The target was an AlpA family transcriptional regulator from Betaproteobacteria, or possibly one domain of it: MSKGIFIPATLPLTGKSRWSTIQKYSPVSRETFRKLSLKGRAPRPERMGIRCTYYDNQELHRWLKDPANYQSN

The starting design was a 90-residue minibinder: SIREYMAQVKAYLAFATKEPDRKEYIRELSYIKRQLKRRARDLGLASRRLNRFLDRIVSRLKAASRSEREAALREIRREIEREAREMAAQ

This is the structural model for those sequences.
Amino acid sequence: MSKGIFIPATLPLTGKSRWSTIQKYSPVSRETFRKLSLKGRAPRPERMGIRCTYYDNQELHRWLKDPANYQSN
Amino acid sequence: SIREYMAQVKAYLAFATKEPDRKEYIRELSYIKRQLKRRARDLGLASRRLNRFLDRIVSRLKAASRSEREAALREIRREIEREAREMAAQ
């Protein structure tokens, strides 16, 4: 809950992110992330049109905090 | 902060220890190390001390057999916590 320090390369806390942003923080490759996501072990994809995939930033934070035990809702 | 960063180091290493295949385990640990070094740079926390520390702990996990991983991770978690305290004190 500290408000005193902004770290510029931090994943946003709200909104959605595409893989190009997520890859900066991910412990796994894009292919592995997609597999985990489909199994419910990484955040669920949200489609925007046919080719745009986004992931919820709050779920990304939950996942990155404990990737070993993450389960999607 | 360095403490939050180190918490992520612990979480990512714990993820890797669940991999049953040894070749995949080694590859995942190498990827995780690269990503952790990238994050340290992005957060302004990178240093030679931190890089050497990450190299050392990842190498120890890579060398651990499947049966040794949990014990090695426990020791490494204690080292991570100590390193976080020392770096935060600087």

The site centred on a target loop running from Ser26 to Ser29, with Pro27 as its most surrounded residue. Just before the loop came the helical residues Gln23, Lys24 and Tyr25, while Leu64, Pro67 and Ala68 added a nonpolar patch nearby. The binder met this surface with Tyr12, Phe15 and Lys18 from its first helix, and Tyr31, Ile32, Gln35, Arg38 and Arg39 from its second.

Every structure here, and every verdict on whether binding rose, fell or held steady, was computed rather than measured. Each variant was made from the best design so far, called the template, and compared with it.

Tyr12Glu came first, and its predicted consequence for complex formation was a large loss. On the binder's first helix, Tyr12 had rested against the target's Pro27, Leu64 and Pro67 and made a hydrogen bond to the backbone of Tyr25. With glutamate there, the binder could not be placed reliably on the target. Removing a ring and putting a negative charge among nonpolar side chains was probably too costly, and the starting design remained the template.

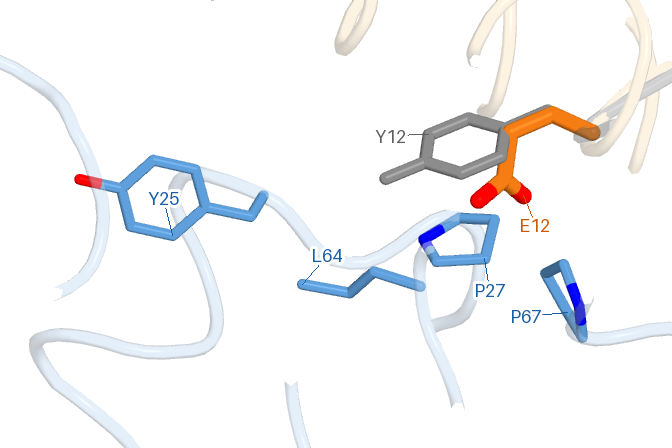
Tyr12Glu laid onto the earlier design's pose, with the old side chain in gray, the new one in orange, and target residues Tyr25, Pro27, Leu64 and Pro67 in blue. Here and below, any dashes link polar atoms that lie close in one sampled model; the discussion ignores those that don't recur across predictions.

In the Leu43Ala variant, predicted recognition of the target was far poorer than in the template. Leu43, on the binder's second helix, had only grazed the target's Ala9, yet trimming it left no dependable model of the complex. So faint a contact does not explain the result. The leucine may have helped hold the binder's own helices together.

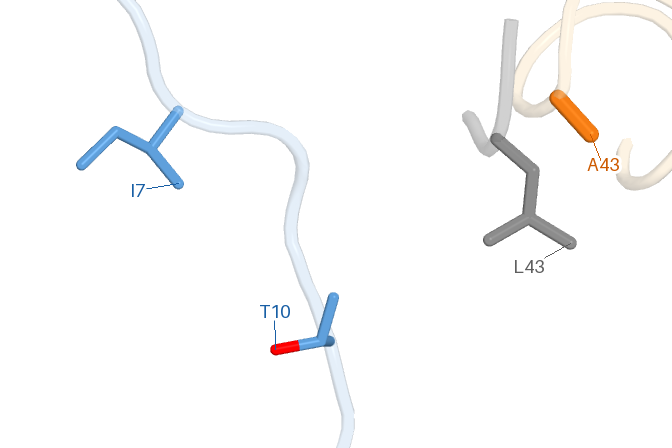
Leu43Ala, shown with Ile7 and Thr10 of the target.

When Arg39Glu was applied to the binder, predicted binding fell sharply. Arg39 had reached from the second helix to lie against the target's Tyr25, and no convincing bound arrangement emerged after the swap. Arginine's long chain and flat, positive tip suit an aromatic neighbour, which a shorter, negative glutamate probably could not match.

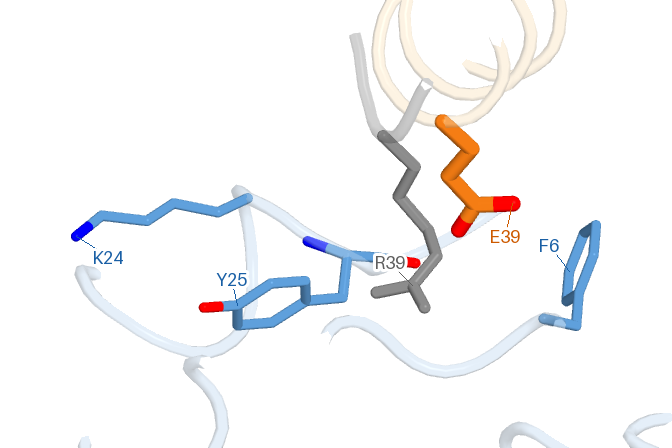
Arg39Glu beside the target's Phe6, Lys24 and Tyr25.

For Tyr31Met, the computed effect on complex formation was a heavy loss. This second-helix tyrosine had covered Pro27, Val28 and Ser29 of the target loop, and with methionine the binder's position became uncertain. Methionine is hydrophobic but narrow and flexible, so the result suggested that the loop was better served by a broad, rigid ring.

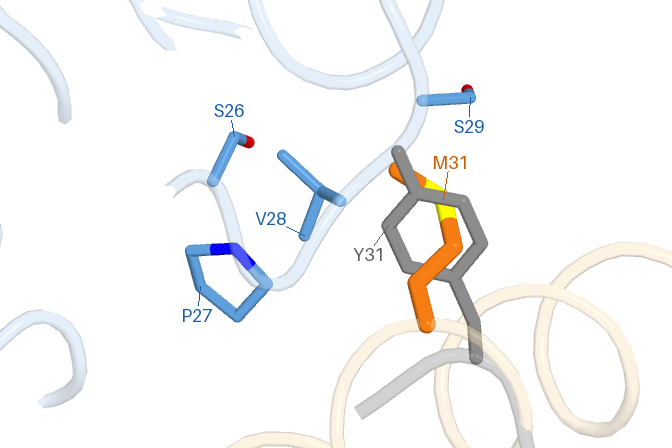
Tyr31Met and the target loop from Ser26 to Ser29.

In the Phe15Leu variant, predicted recognition improved over the template. Phe15, on the first helix, had touched the target's Val28, Leu36, Pro67 and Ala68, whereas leucine settled against Pro27 and Pro67. The smaller, branched side chain stayed nonpolar and may have fitted the two prolines more comfortably, even though it reached less of the target. This variant became the template.

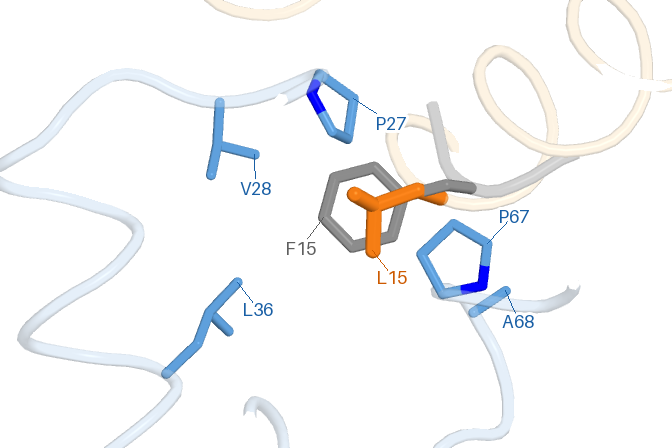
Phe15Leu among target residues Pro27, Val28, Leu36, Pro67 and Ala68.

With Ala11Ile/Glu28Arg added, modelled binding went down. The binder's Ala11 had only brushed the target's Leu64, Lys65 and Pro67, and isoleucine made fuller contact with the latter two. Binder position 28 stayed at the fringe of target Thr32 despite the reversed charge. Elsewhere, the binder's Tyr31 gained a hydrogen bond to the backbone of target Val28, while its Tyr12 lost contact with Leu64. Extra bulk on the first helix may have disturbed the neighbouring fit, but neither mutation was tested alone.

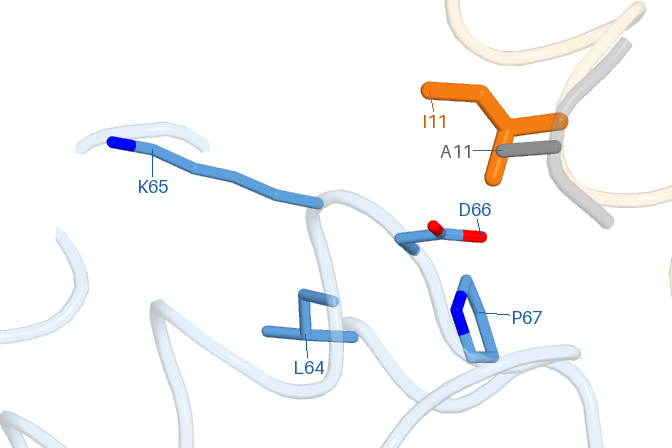
Ala11Ile next to the target stretch from Leu64 to Pro67.

Ala11Tyr/Ile32His brought a large predicted loss in complex formation. The pair put a big ring where a small alanine had skimmed the target, and a more polar histidine where the binder's Ile32 had pressed on target Pro27. No trustworthy placement was found. Crowding on the first helix, poorer nonpolar packing from the second, or both could have been responsible.

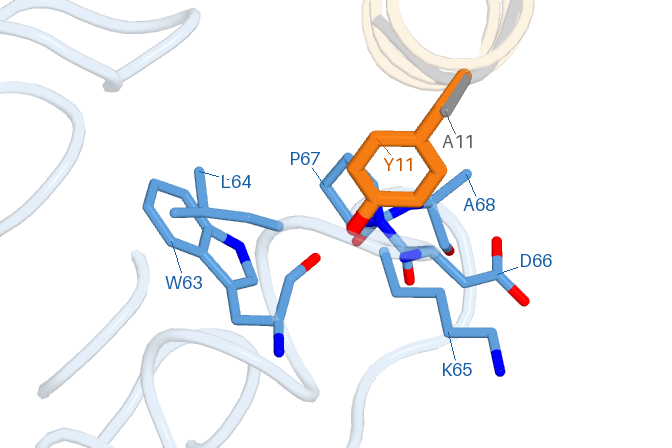
Ala11Tyr laid onto the earlier design's pose, with target residues Trp63 through Ala68.

In the Arg3Glu/Pro20Glu/Gln35Phe variant, computed recognition was poorer than in the template. Binder positions 3, in the first helix, and 20, in a loop, had no lasting contact with the target before or after. Gln35 had hydrogen-bonded to the backbone of target Gln23 and Ser26. Phenylalanine cannot make those bonds, and it leaned on Tyr25, Ser26 and Pro27 instead.

Other contacts shifted too. The binder's Leu15 reached target Val28, and its Glu19 and Glu24 formed salt bridges with target Lys35. Meanwhile, its Tyr12 lost both the Tyr25 hydrogen bond and the Leu64 contact, and its Lys18 left Ala68. The new interactions apparently did not repay the lost ones, although the three mutations could not be judged separately.

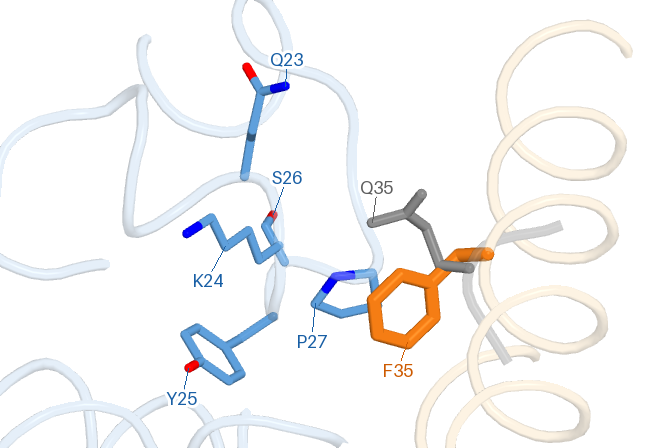
Gln35Phe alongside the target segment from Gln23 to Pro27.

When Gln35Glu was introduced alone, predicted binding dropped steeply. Glutamate has nearly the shape of glutamine, but it carries a charge and lacks the amide group that can donate hydrogen bonds to backbone carbonyls. The complex could no longer be modelled with confidence, which suggested that the bonds to the target's Gln23 and Ser26 mattered and needed a donor.

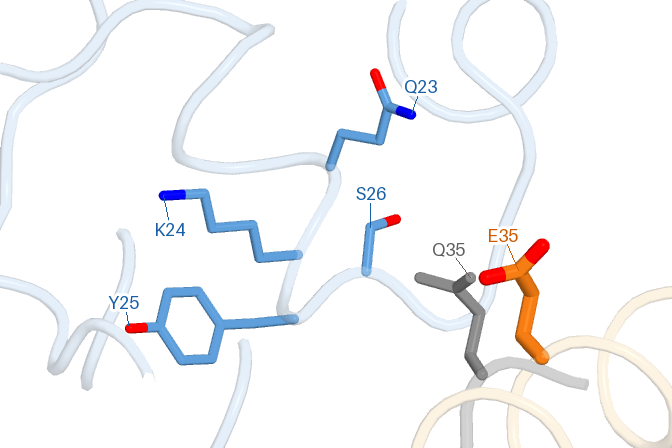
Gln35Glu with the target's Gln23, Lys24, Tyr25 and Ser26.

The predicted consequence of Tyr31Asn/Arg39Gln was a severe loss in complex formation. In the template, the binder's Tyr31 lay over the target loop, while its Arg39 touched target Tyr25 and also hydrogen-bonded to the backbone of Ala9. Two shorter, neutral amides gave no settled binding mode. Each probably offered too little surface or reach, though their shares of the loss were unknown.

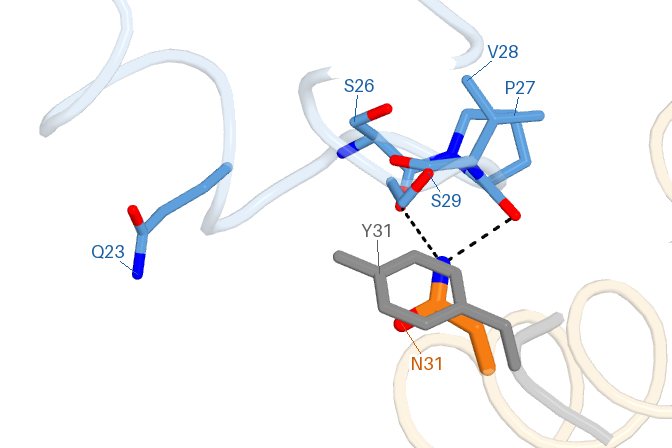
Tyr31Asn near target Gln23 and the loop from Ser26 to Ser29.

In the Tyr12Phe/Leu15Asp variant, modelled recognition was far below that of the template. The first mutation removed the hydroxyl available for bonding to the backbone of target Tyr25, and the second put a charge where leucine had met Pro27 and Pro67. No reliable complex resulted. Aspartate was the likelier cause on chemical grounds, since pulling a carboxylate out of water is expensive, but this pair alone could not show that.

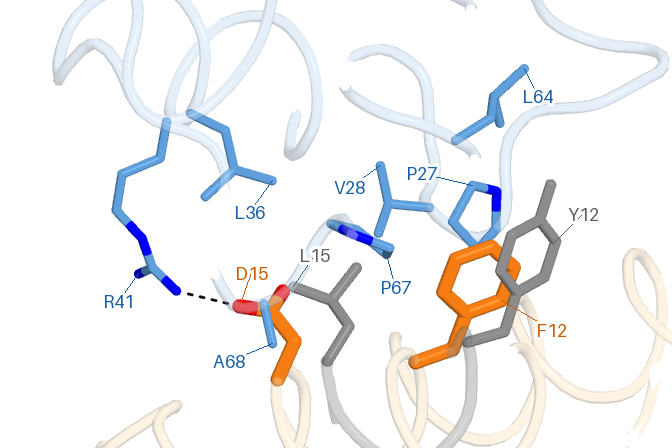
Tyr12Phe/Leu15Asp with target residues including Pro27, Val28, Leu64 and Pro67.

Applying Tyr12Leu/Glu28Tyr sent predicted binding down a long way. The binder's Tyr12 had contacted the target's Tyr25, Pro27 and Leu64, its Glu28 had scarcely reached Thr32, and the variant had no well-defined place on the target. Leucine may have been too short to stand in for the ring, though the bulky new tyrosine on the second helix could also have interfered.

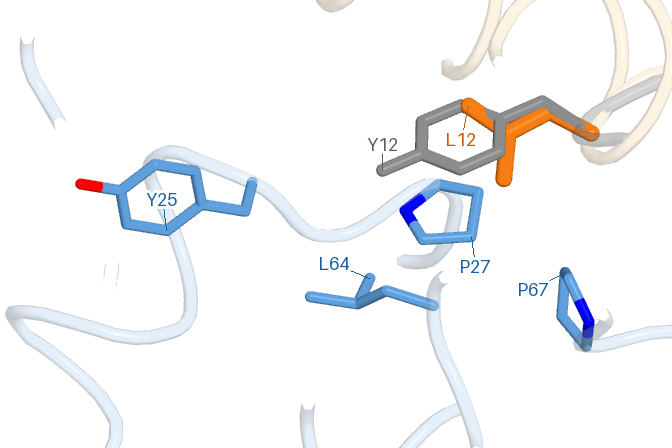
Tyr12Leu laid onto the earlier design's pose, beside target Tyr25, Pro27, Leu64 and Pro67.

For Glu28Lys/Ile32Val, the computed result was a large loss in complex formation. Both mutations sat on the second helix, one reversing a charge near target Thr32 and the other removing a carbon from the side chain that met Pro27. The bound geometry became unclear. Either the packing on Pro27 was sensitive to small changes or a positive charge at binder position 28 was unwelcome, and both may have been true.

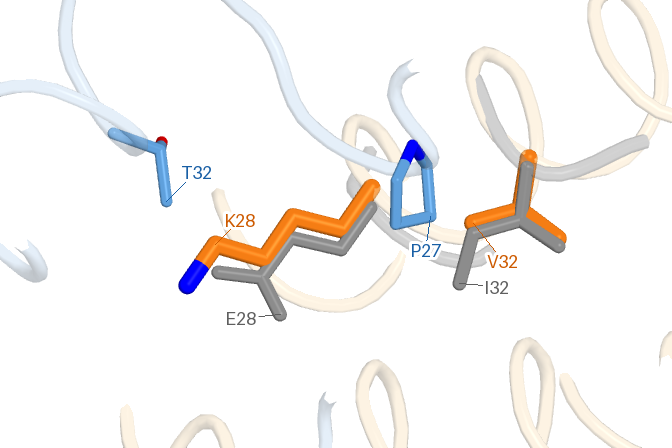
Glu28Lys/Ile32Val with Pro27 and Thr32 of the target.

In the Tyr12Arg/Leu15Gln variant, predicted recognition was much weaker than in the template. The two first-helix residues that had covered the target's Pro27, Leu64 and Pro67 became charged and polar respectively, and no credible arrangement of the two proteins remained. This fitted the idea that the patch needed nonpolar partners.

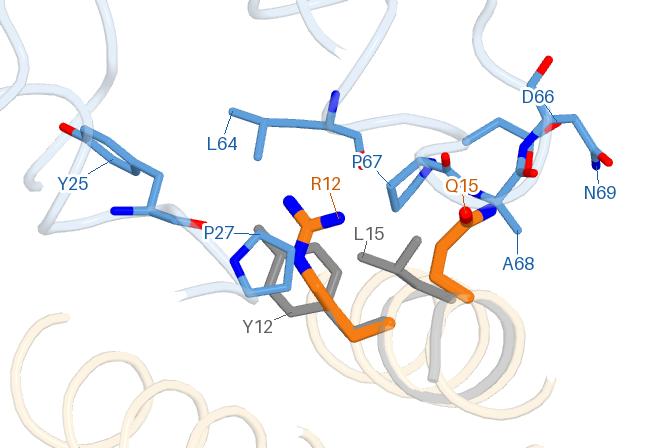
Tyr12Arg/Leu15Gln laid onto the earlier design's pose, with target residues including Tyr25, Pro27, Leu64 and Pro67.

When Met6Phe/Tyr12Phe/Arg39Leu was applied, predicted binding went up. The binder's Phe12 gave up the hydrogen bond to target Tyr25 but nestled against Pro27, Leu64 and Pro67, so the hydroxyl was dispensable in this setting. Leu39 exchanged arginine's contacts with target Ala9 and Tyr25 for the target's Phe6 and Pro8. The binder's Glu4 and Gln8 also met that target phenylalanine, and Gln8 hydrogen-bonded to the backbone of target Leu64. The binder's own position 6 made no consistent target contact before or after. No single mutation could claim the gain, and all three joined Phe15Leu in the template.

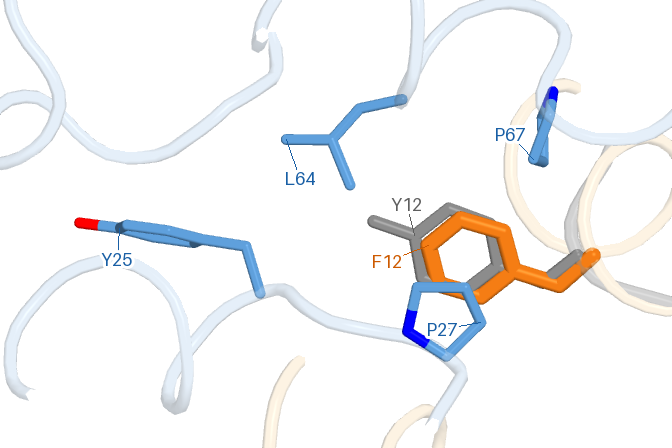
Tyr12Phe among the target's Tyr25, Pro27, Leu64 and Pro67.

Leu39Arg reversed one of those mutations, and its predicted consequence for complex formation was a gain. Arginine recovered the hydrogen bond to the backbone of target Ala9 and the contact with Tyr25. Leucine's contacts with target Phe6 and Pro8 disappeared, as did those from binder Glu4 to target Phe6 and from binder Gln8 to target Leu64. Arginine's ability to pack and donate a hydrogen bond at once was apparently worth more. The previous gain therefore seemed to belong to Met6Phe, Tyr12Phe or both, and the new template kept those two with Arg39 restored.

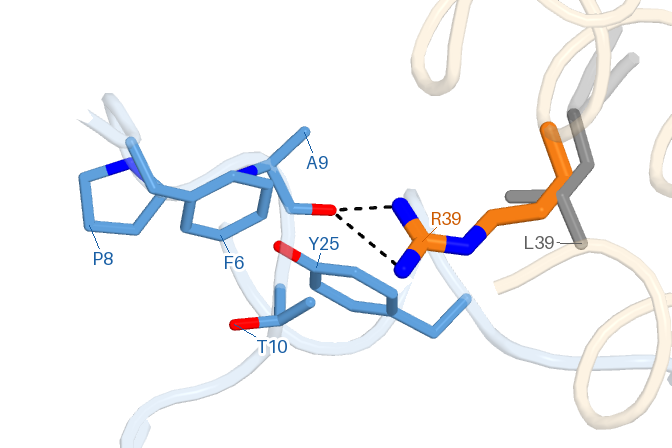
Leu39Arg with target residues Phe6, Pro8, Ala9, Thr10 and Tyr25.

In the Arg3Tyr/Glu28Gly variant, predicted recognition was better than in the template. Neither binder position, one on each interface helix, held a persistent contact with the target before or after, so the contacts did not explain the gain. An indirect effect on the binder's shape or charge distribution was possible. Both mutations were kept.

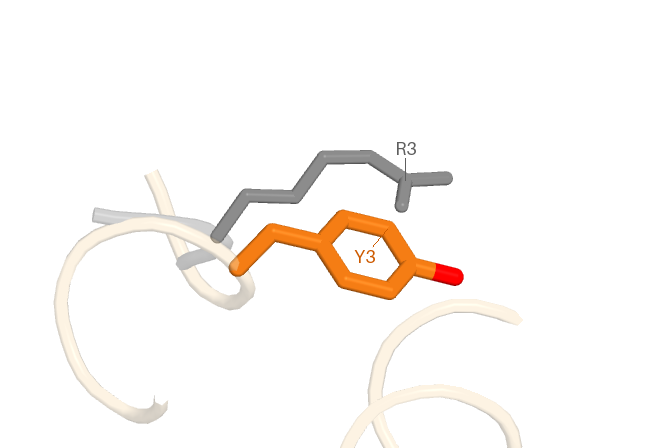
Arg3Tyr, with no target residue close enough to be drawn.

That variant was the best overall, carrying Arg3Tyr/Met6Phe/Tyr12Phe/Phe15Leu/Glu28Gly relative to the start. Its predicted binding was far better than the starting design's, and its interface was modelled with confidence.

The final sequence was: SIYEYFAQVKAFLALATKEPDRKEYIRGLSYIKRQLKRRARDLGLASRRLNRFLDRIVSRLKAASRSEREAALREIRREIEREAREMAAQ

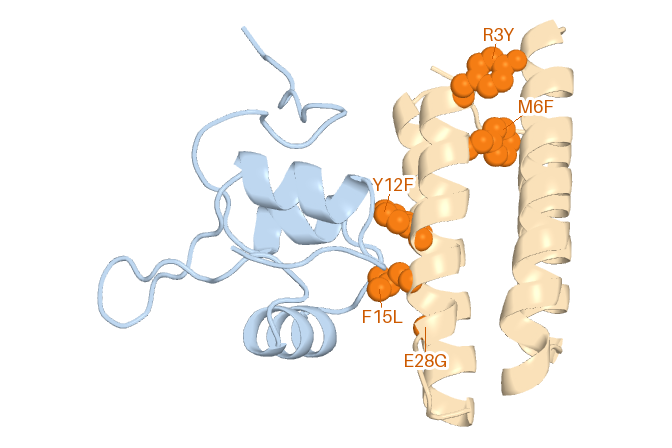
The whole final complex, with the target in pale blue, the binder in pale orange and the side chains that differ from the start as orange spheres.

Taken together, the predictions favored a binder that surrounded the target's Pro27 with nonpolar surface. On the first helix, that meant an aromatic ring at position 12, where phenylalanine sufficed, and leucine in preference to phenylalanine at 15, together also covering target Leu64, Pro67 and Ala68. On the second helix, it meant Tyr31 along the target loop and Ile32 against Pro27, although Ile32 was only ever changed alongside another residue. The favored polar contacts went to the target's backbone, from binder Gln35 to Gln23 and Ser26, and from binder Arg39 to Ala9, with the arginine also lying against Tyr25. The binder's Arg38 touched target Lys24, and its Lys18 touched Ala68 close to the like charge of target Arg41, but neither was varied.

The predictions argued against charged or strongly polar side chains at binder positions 12 and 15, glutamate at 35 or 39, and trimming Leu43 to alanine. Larger residues at 11 and positive ones at 28 were suspect too, though only on evidence from paired mutations. Extra contacts alone did not ensure better predicted binding, and the most favored designs combined a close nonpolar fit around the target's prolines with hydrogen bonds to its backbone.